The target was a DUF4123 domain-containing protein from Archangiaceae, possibly one domain of it.

Target sequence: MPPSHVEKILQCVWPPPKARNLLDVYVLLDSARDESIIPTLQDTDLEVDCLFSGVMPAELSRAAPYLVRLRRSSPFTPWLAEHSWSKSWGVYLQATGDREAVRKHLQSLLLVRTEQGKELFFRYYDPRVLRVYLPTCTAQEVQQMFGPVRSFFAEGEDGASLVQYAMRAAAQQLSPLEVTVHPVA

Starting nanobody, numbered sequentially: QVQLVESGGGLVQAGGSLRLSCAASGFTYDVWRMEWYRQAPGKEREGVALAAPAGHGTRYADSVKGRFTISRDNAKNTVYLQMNSLKPEDTAVYYCNVLPMDEENLLHKYWGQGTQVTVSA

The two are predicted to dock like this:
């Protein structure tokens, strides 16, 4: 039986019943965060995608971000919520239905090019990075970041909340972003 | 080590202008982001202006739109806030912060010490 904080996390990341036909729930996991992640992903019946573009050396897959399409009924789902909490394993997201479009979008965000032509990995799938970056986005950057994603969810700094980030429809505020703090502990 | 030094604050009469500078050192990335915040006595810190990397735009609080302009010089790691048509309600300590994207792929928010702006009636 999962702990009550696990149930609160899962209640947050799944949309209300009216919206469940329109949105899928994913987690984007940093496989470098824990040795158990990749073996557990290999044993699951869930849809799993490695986000490194096309051809990757085998060594790099051990540190890759993995996109997992979650099902509420899978035993992986409560296991993930329980074991990942406050360990910066990744972020949850709600996105519109085409998994291949979601995967391609999320892949496109991984590299940032400097003015000198150097490419940097953008680790937006790290909750420590995401909760600092999203509040500073311009309206243009929010649109580019979200694409088919309707919400990103990251554990809060306090170890007791899950923070939800969604696009605002109106652009009159300083931030084009709606931020909701969900207590879960 | 990242350091931020704000300058350009002072006392000015209403309707006047000031130009704030924030010189940043300890990083070389041109994909960094810059914000100006302010905090008046007894009030919460509020965002004033933001400059995203080139081509990604700027953002302003409604209370300063049309009067304040943020600009950046990536070669000098310096950001400016031009403040025109100043009003007494603009009186505050102004802080810059910068958010460099380093090679470790972690964003760290760095704050300066602040510079006082006082606008007299």
């Amino acid at each position: 039986m999962p702990p009550s904080h696990v149930e609160k996390i899962l209640q947050c990341v799944w949309p209300p019943p009216k919206a469940r036909n329109l949105l899928d729930v994913y987690v984007l996991l940093d496989s470098a965060r824990d040795e158990s992640i990749i073996p557990t992903l290999q044993d699951t019946d869930l849809e799993v995608d490695c986000l490194f573009s096309g051809v990757m050396p085998a060594e790099l897959s051990r540190a890759a971000p993995y996109l997992v399409r979650l099902r509420r009924s899978s035993p992986f789902t409560p296991w993930l919520a329980e074991h990942s909490w406050s360990k910066s394993w990744g972020v949850y997201l709600q996105a519109t239905g085409d998994r291949e479009a979601v995967r391609k979008h999320l892949q496109s965000l991984l590299l940032v090019r400097t003015e000198q032509g150097k490419e940097l990995f953008f680790r937006y799938y790290d909750p420590r990075v995401l909760r600092v970056y999203l509040p500073t986005c311009t309206a243009q950057e929010v649109q580019q970041m979200f694409g088919p994603v309707r919400s990103f969810f990251a554990e809060g700094e306090d170890g007791a909340s899950l923070v939800q980030y969604a696009m605002r429809a109106a652009a009159q505020q300083l931030s084009p972003l709606e931020v909701t703090v969900h207590p879960v502990a | 080590q990242v350091q931020l030094v704000e300058s350009g604050g002072g006392l000015v009469q209403a309707g006047g202008s000031l130009r704030l500078s924030c010189a940043a050192s300890g990083f070389t990335y041109d994909v960094w982001r810059m914000e100006w915040y302010r905090q008046a006595p007894g009030k919460e810190r509020e965002g004033v202006a933001l400059a995203a990397p080139a081509g990604h735009g700027t953002r302003y609080a409604d209370s300063v739109k049309g009067r304040f302009t943020i600009s950046r010089d990536n070669a000098k790691n310096t950001v400016y806030l031009q403040m025109n048509s100043l009003k007494p309600e603009d009186t505050a300590v102004y802080y810059c912060n910068v958010l460099p994207m380093d090679e470790e792929n972690l964003l760290h928010k760095y704050w300066g010490q602040g510079t006082q702006v006082t606008v007299s009636a």

Every structure and binding outcome described here was predicted by computation, not measured.

## Design 1: A52S/L99I/L106Q

In the binder's CDR2, Ala52 grazed the target's Thr138 and Glu141. In CDR3, Leu99 packed against target Val132 and Thr136, and Leu106 against Val129. Once all three were changed, binding was expected to fall far below that of the starting design, which remained the running best. No reliable pose emerged, and no single change could be blamed.

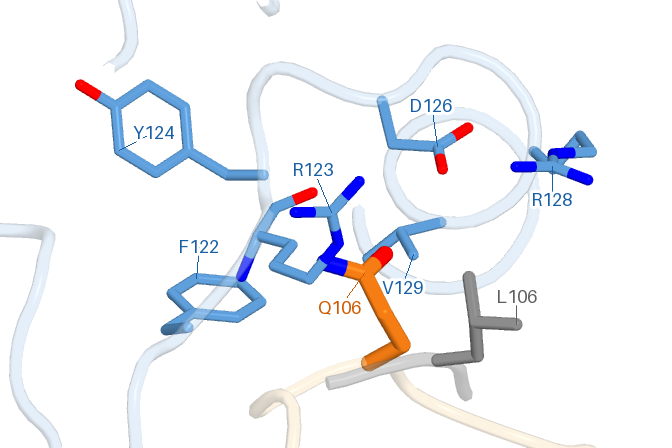
L106Q overlaid on the earlier pose near Arg123, Arg128 and Val129, with the old side chain gray, the new one orange and target residues blue. The close-ups each come from a single predicted structure, whose polar contacts are dashed; some don't hold up in repeat predictions, and the text doesn't count them.

## Design 2: L99I

This design changed only the binder's Leu99, which rested on the target helix at Val132 and Thr136. The prediction was a large regression, with no dependable pose. Isoleucine is similarly hydrophobic but branches closer to the backbone, so shape may have mattered in this setting.

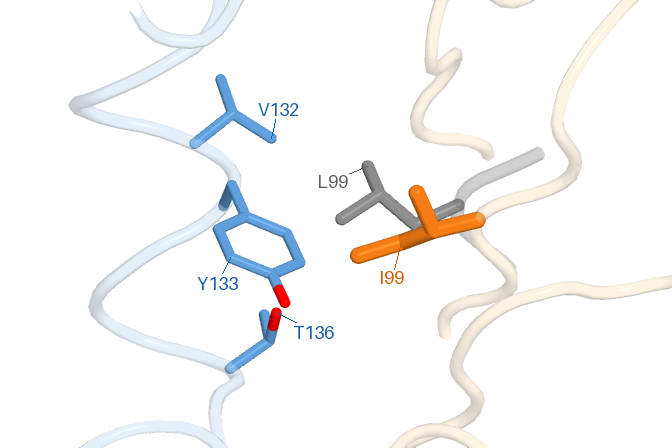
L99I overlaid on the earlier pose beside target Val132, Tyr133 and Thr136.

## Design 3: A52S

The binder's Ala52 lay just within reach of target Thr138 and Glu141. With serine in its place, the binder was predicted to underperform the running best badly. Adding one hydroxyl left the model without a trustworthy pose, suggesting that the position tolerated little extra size or polarity.

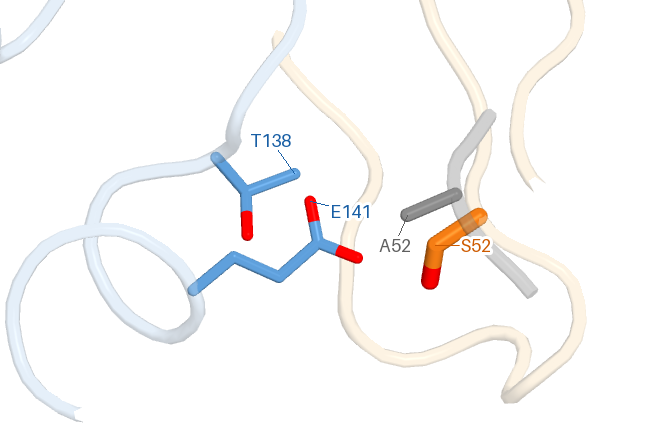
A52S overlaid on the earlier pose beside target Thr138 and Glu141.

## Design 4: A54I

Ala54, in the binder's CDR2, made only faint contact with target Glu115. Once it became isoleucine, expected binding dropped sharply. The complex could not be modelled with confidence, so there were no contacts to explain the loss.

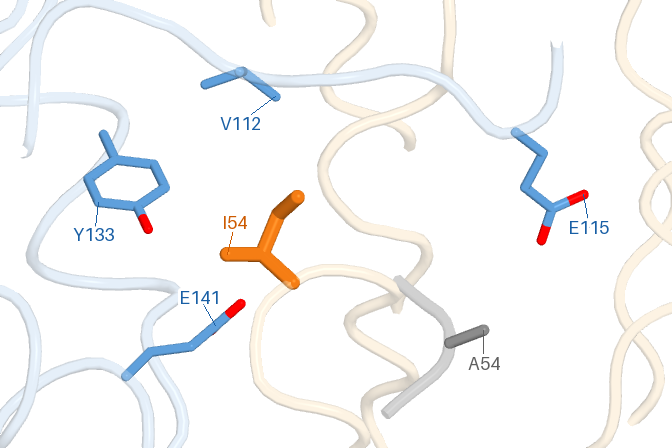
A54I overlaid on the earlier pose near target Val112, Glu115, Tyr133 and Glu141.

## Design 5: Y29W/L99I/N105V

The binder's Tyr29, in CDR1, lay against target Leu120, while in CDR3 Leu99 met Val132 and Thr136, and Asn105 met Arg123. The computed result was a steep step back, without a reliable pose. L99I had already fared poorly alone, and the accompanying changes did not rescue it.

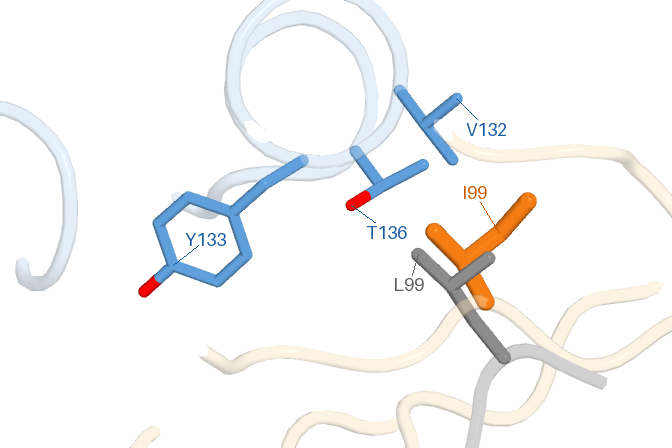
L99I overlaid on the earlier pose with target Val132, Tyr133 and Thr136.

## Design 6: L50H/L106N

Two binder leucines were replaced: Leu50 in CDR2, which packed against target Thr136, and Leu106, which packed against Val129. With histidine and asparagine in place, predicted binding fell far short of the running best. No convincing pose was found. Both changes made a hydrophobic contact polar, a plausible cost that could not be divided between them.

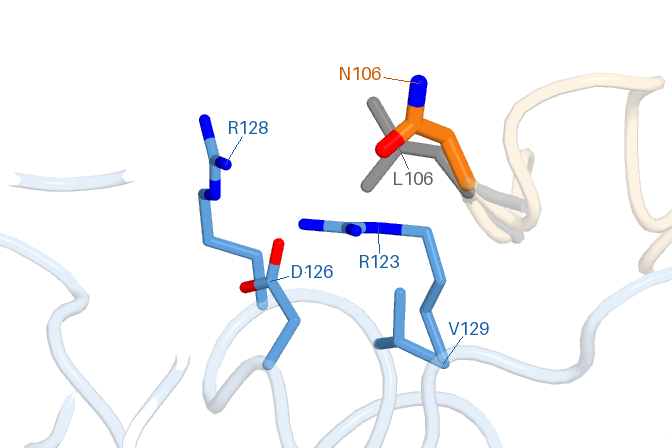
L106N overlaid on the earlier pose near target Arg123, Asp126, Arg128 and Val129.

## Design 7: D30E/G47F/G55P

The binder's Asp30, in CDR1, touched target Thr114 and the like-charged Glu115. Framework Gly47 had no steady contact, and the backbone of CDR2's Gly55 hydrogen-bonded to target Gln140. Once these were changed, binding was expected to decrease, though less steeply than before. The pose was uncertain. Glutamate retained the unfavorable charge and proline could have constrained the loop, but neither was tested alone.

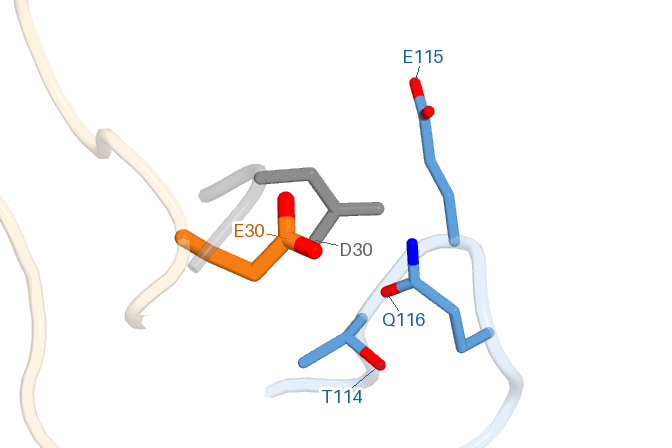
D30E overlaid on the earlier pose beside target Thr114, Glu115 and Gln116.

## Design 8: L99I/N105G

Both changes fell in the binder's CDR3, where Leu99 contacted target Val132 and Thr136, and Asn105 leaned on Arg123. The prediction was an improvement, and this design became the running best.

Ile99 kept both contacts, while Gly105 only brushed target Phe121, Arg123 and Val129. Binder Trp32 gained packing on Val112 and Phe122, and Asp30 a hydrogen bond to Thr114, although binder Val31 and Leu106 lost their packing on Thr114 and Val129. The only difference from design 2 was glycine, whose small size or flexibility probably let the loop settle differently. Whether Ile99 itself helped remained unknown.

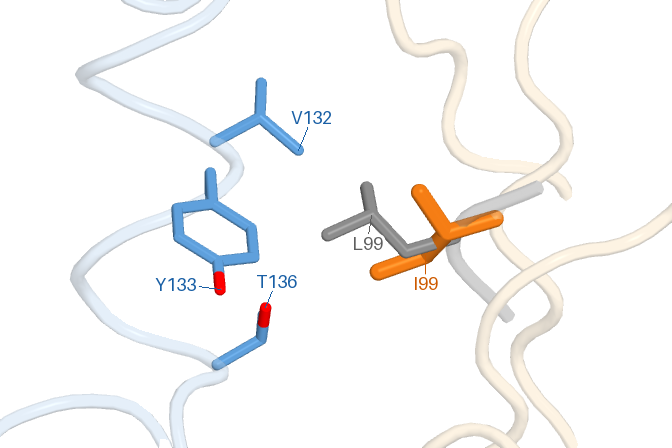
L99I beside target Val132, Tyr133 and Thr136.

## Design 9: P53N/G105W

The binder's Pro53, in CDR2, lightly touched target Glu115 and Glu141, and Gly105 skimmed Phe121, Arg123 and Val129. With both replaced, the binder was predicted to trail the running best by a wide margin.

Trp105 packed against target Leu120 and Arg123, and Asn53 grazed only Glu115. Binder Asp30 gained a hydrogen bond, but Arg33, Ile99 and Met101 lost packing on target Tyr133, Thr136 and Val112, respectively. The large ring may have won its contacts by displacing its neighbors, though losing proline could also have mattered.

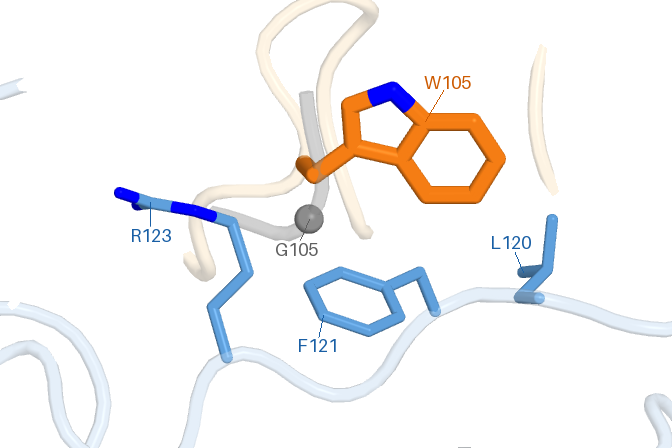
G105W beside target Leu120, Phe121 and Arg123.

## Design 10: G105E

Here the binder's Gly105, at the edge of target Phe121, Arg123 and Val129, was changed alone. Once it became glutamate, expected binding declined steeply and no reliable pose remained. A salt bridge to Arg123 might have seemed attractive, but the loop apparently needed glycine's compactness or freedom more.

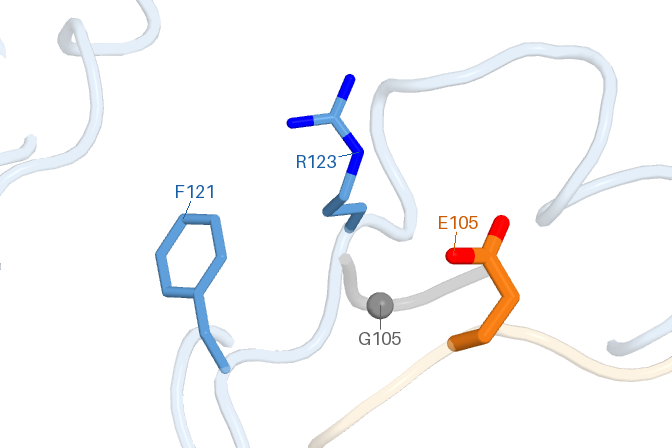
G105E overlaid on the earlier pose near target Phe121 and Arg123.

## Design 11: G55F/G105T

The binder's Gly55 made a backbone hydrogen bond to target Gln140, and Gly105 lay lightly against the Arg123 region. Replacing both gave a large predicted regression.

Phe55 merely grazed Gln140, and Thr105 had no steady partner. Packing on target Glu115 passed from binder Asn74 to Pro53. Either glycine may have allowed a backbone shape that its replacement disfavored.

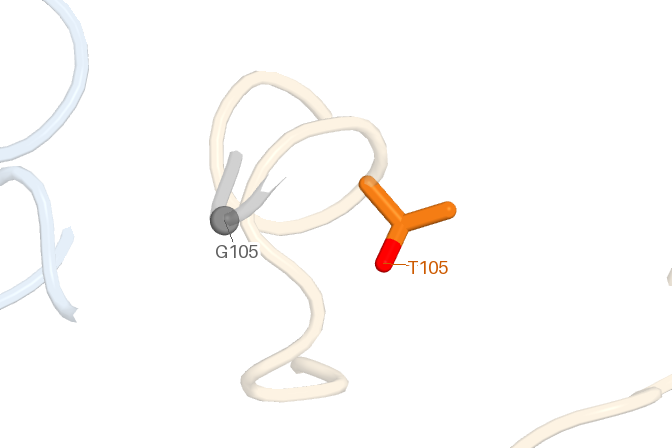
G105T with the old binder overlaid on the new pose and no target residue close enough to draw.

## Design 12: E103F

Glu103, in the binder's CDR3, hydrogen-bonded through its backbone to target Arg62. With phenylalanine in place, the binder was predicted to do much worse than the running best, and its pose was uncertain. A backbone bond does not require a particular side chain, so that contact did not readily explain the loss.

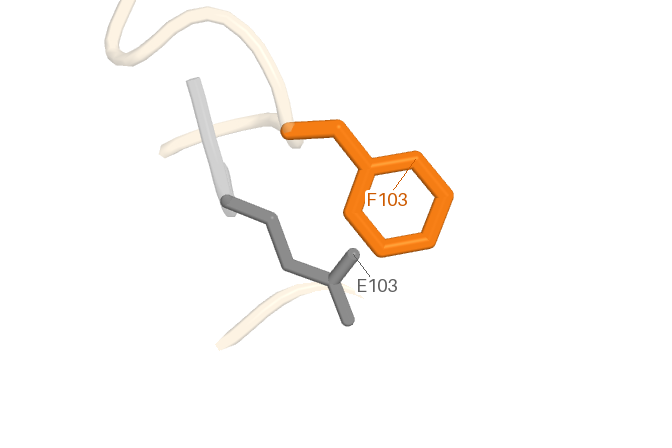
E103F, with no target residue close enough to draw.

## Design 13: L106Y

In the running best, the binder's Leu106 only skirted target Arg123, Asp126, Arg128 and Val129. Once it became tyrosine, binding was expected to increase, and the change was carried forward.

Tyr106 packed against Arg123. Tyrosine probably suited this largely charged patch because its ring can lie against arginine while its hydroxyl tolerates polar surroundings.

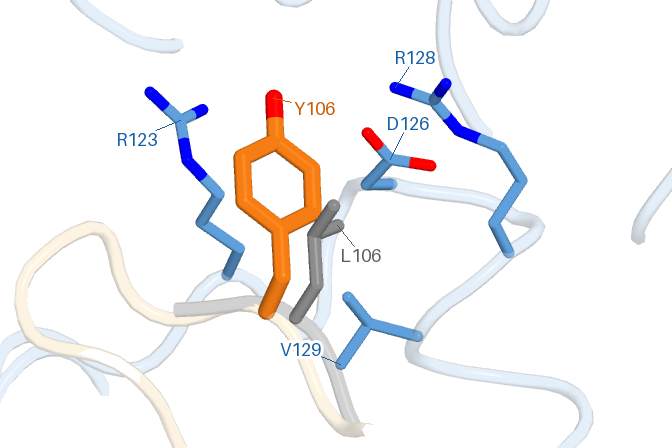
L106Y among target Arg123, Asp126, Arg128 and Val129.

## Design 14: A54I/P100I/M101Q

The binder's Ala54 made a backbone hydrogen bond to target Glu115. In CDR3, Pro100 had no steady contact, and Met101 packed against target Val112, Leu120 and Phe122. The computed outcome was an improvement, making this the running best.

Ile54 packed on target Thr114, Ile100 still had no partner, and Gln101 hydrogen-bonded to the backbone of Phe121. Binder Asp30 left Thr114 for a salt bridge with Lys118 and packing on Leu120. Binder His56 gained packing on Gln140, while Arg33 lost its packing on Tyr133. No change could be credited alone, but A54I had fared badly in the starting design, so its effect probably depended on context or was outweighed here.

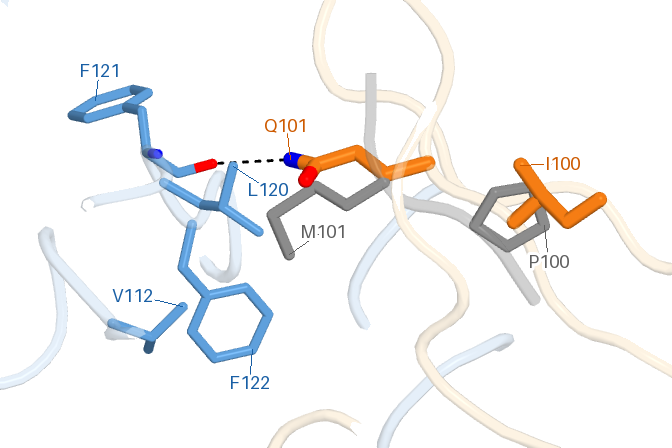
M101Q and P100I near target Val112, Leu120, Phe121 and Phe122.

## Design 15: A52S

Serine was tried again at the binder's Ala52, which now grazed only target Glu141. With it in place, predicted binding lay far below the running best.

Ser52 hydrogen-bonded to Glu141, and binder Arg33 regained packing on Tyr133, so the contacts did not explain the decline. Stripping water from the hydroxyl may have cost more than the bond returned, which would also fit design 3.

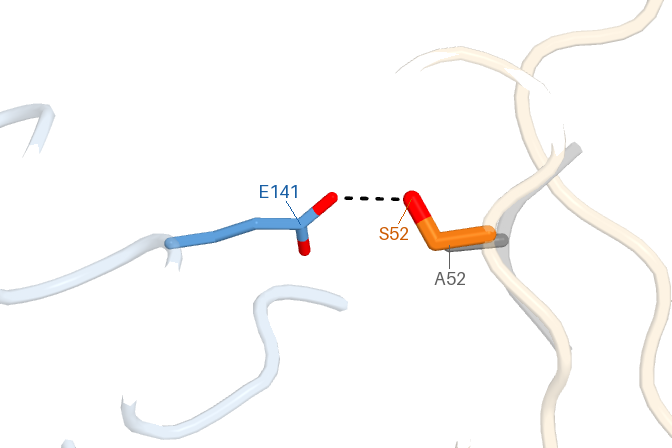
A52S beside target Glu141.

## Design 16: Y106N

In the running best, the binder's Tyr106 now packed against target Arg128 and hydrogen-bonded to it. Once it became asparagine, binding was expected to weaken greatly.

Asn106 barely reached Arg123, Asp126, Arg128 and Val129, and binder His56 lost its packing on Gln140. Polarity alone seemed insufficient without tyrosine's reach and flat face, consistent with the poor predictions for the earlier combinations containing glutamine or asparagine here.

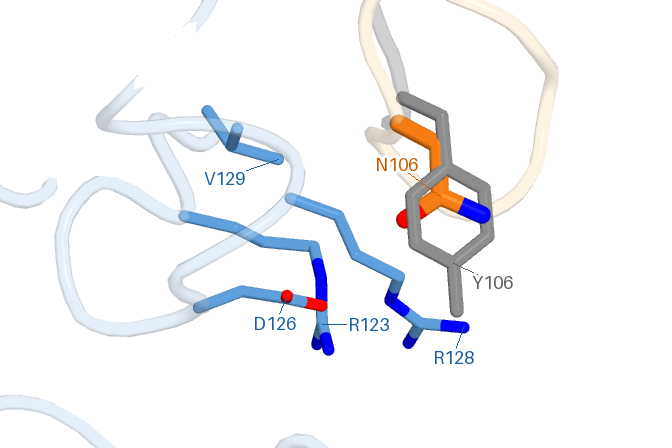
Y106N among target Arg123, Asp126, Arg128 and Val129.

## Design 17: G105Y/K109L

In the binder's CDR3, Gly105 brushed target Arg123 and Val129, and Lys109 packed against Val132. Changing both brought a large predicted regression.

Tyr105 packed on Phe121 and Arg123, while Leu109 hardly touched Val132. Some packing was gained elsewhere, but binder His56, Arg59 and Asn74 lost hydrogen bonds to target Thr138, Pro135 and Glu115, respectively. Bulk at position 105 may again have shifted the binder, although K109L could have contributed.

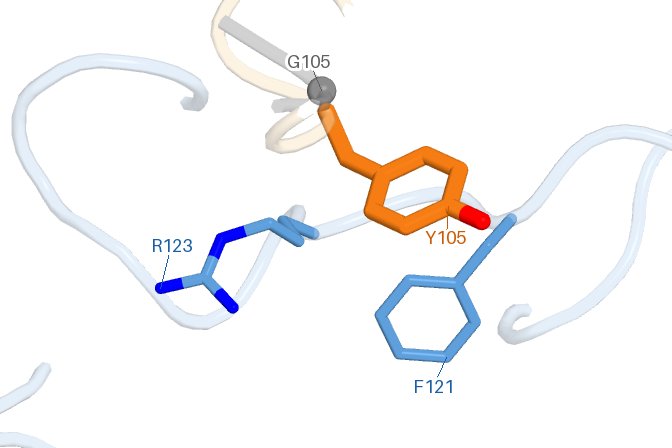
G105Y beside target Phe121 and Arg123.

## What the predictions favored

The best design overall was design 14, carrying A54I/L99I/P100I/M101Q/N105G/L106Y. Its interface was modelled with confidence, and it was predicted to bind far better than the start.

Final sequence: QVQLVESGGGLVQAGGSLRLSCAASGFTYDVWRMEWYRQAPGKEREGVALAAPIGHGTRYADSVKGRFTISRDNAKNTVYLQMNSLKPEDTAVYYCNVIIQDEEGYLHKYWGQGTQVTVSA

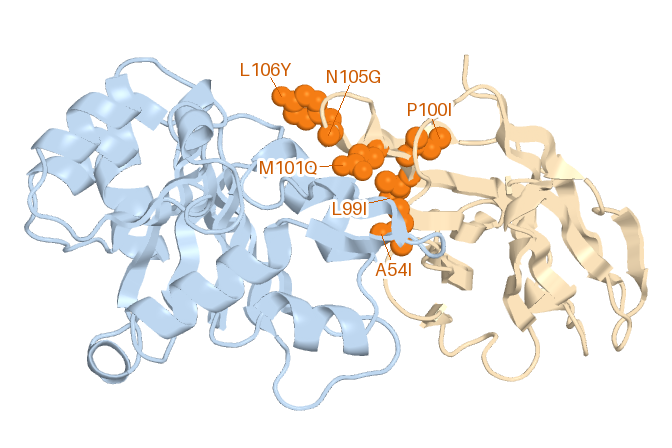
The final complex, with the target pale blue, the binder pale orange and the side chains that differ from the start as orange spheres.

The predictions favored hydrophobic cover for the target's Val129, Val132 and Tyr133, supplied by binder Ile99 and Leu107, with Trp32 spanning Val112, Phe122 and Tyr133. Binder Leu50 and Ile54 packed against Thr136 and Thr114.

Polar partners completed the modelled interface. Binder Arg33 bonded to target Thr136 and paired with Glu141, Asp30 paired with Lys118, and framework Arg72 and Asn74 engaged Glu115. Binder His56 and Arg59 hydrogen-bonded along the target stretch from Pro135 to Glu141, and Gln101 reached the backbone of Phe121.

The clearest preferences were for glycine at binder position 105, tyrosine at 106 facing the target's arginines, and alanine at 52. The predictions argued against side chains at 105, a short polar residue at 106, serine at 52 and phenylalanine at 103. Isoleucine at 54 or 99 was favored only alongside other changes, and a new contact was no guarantee of better predicted binding.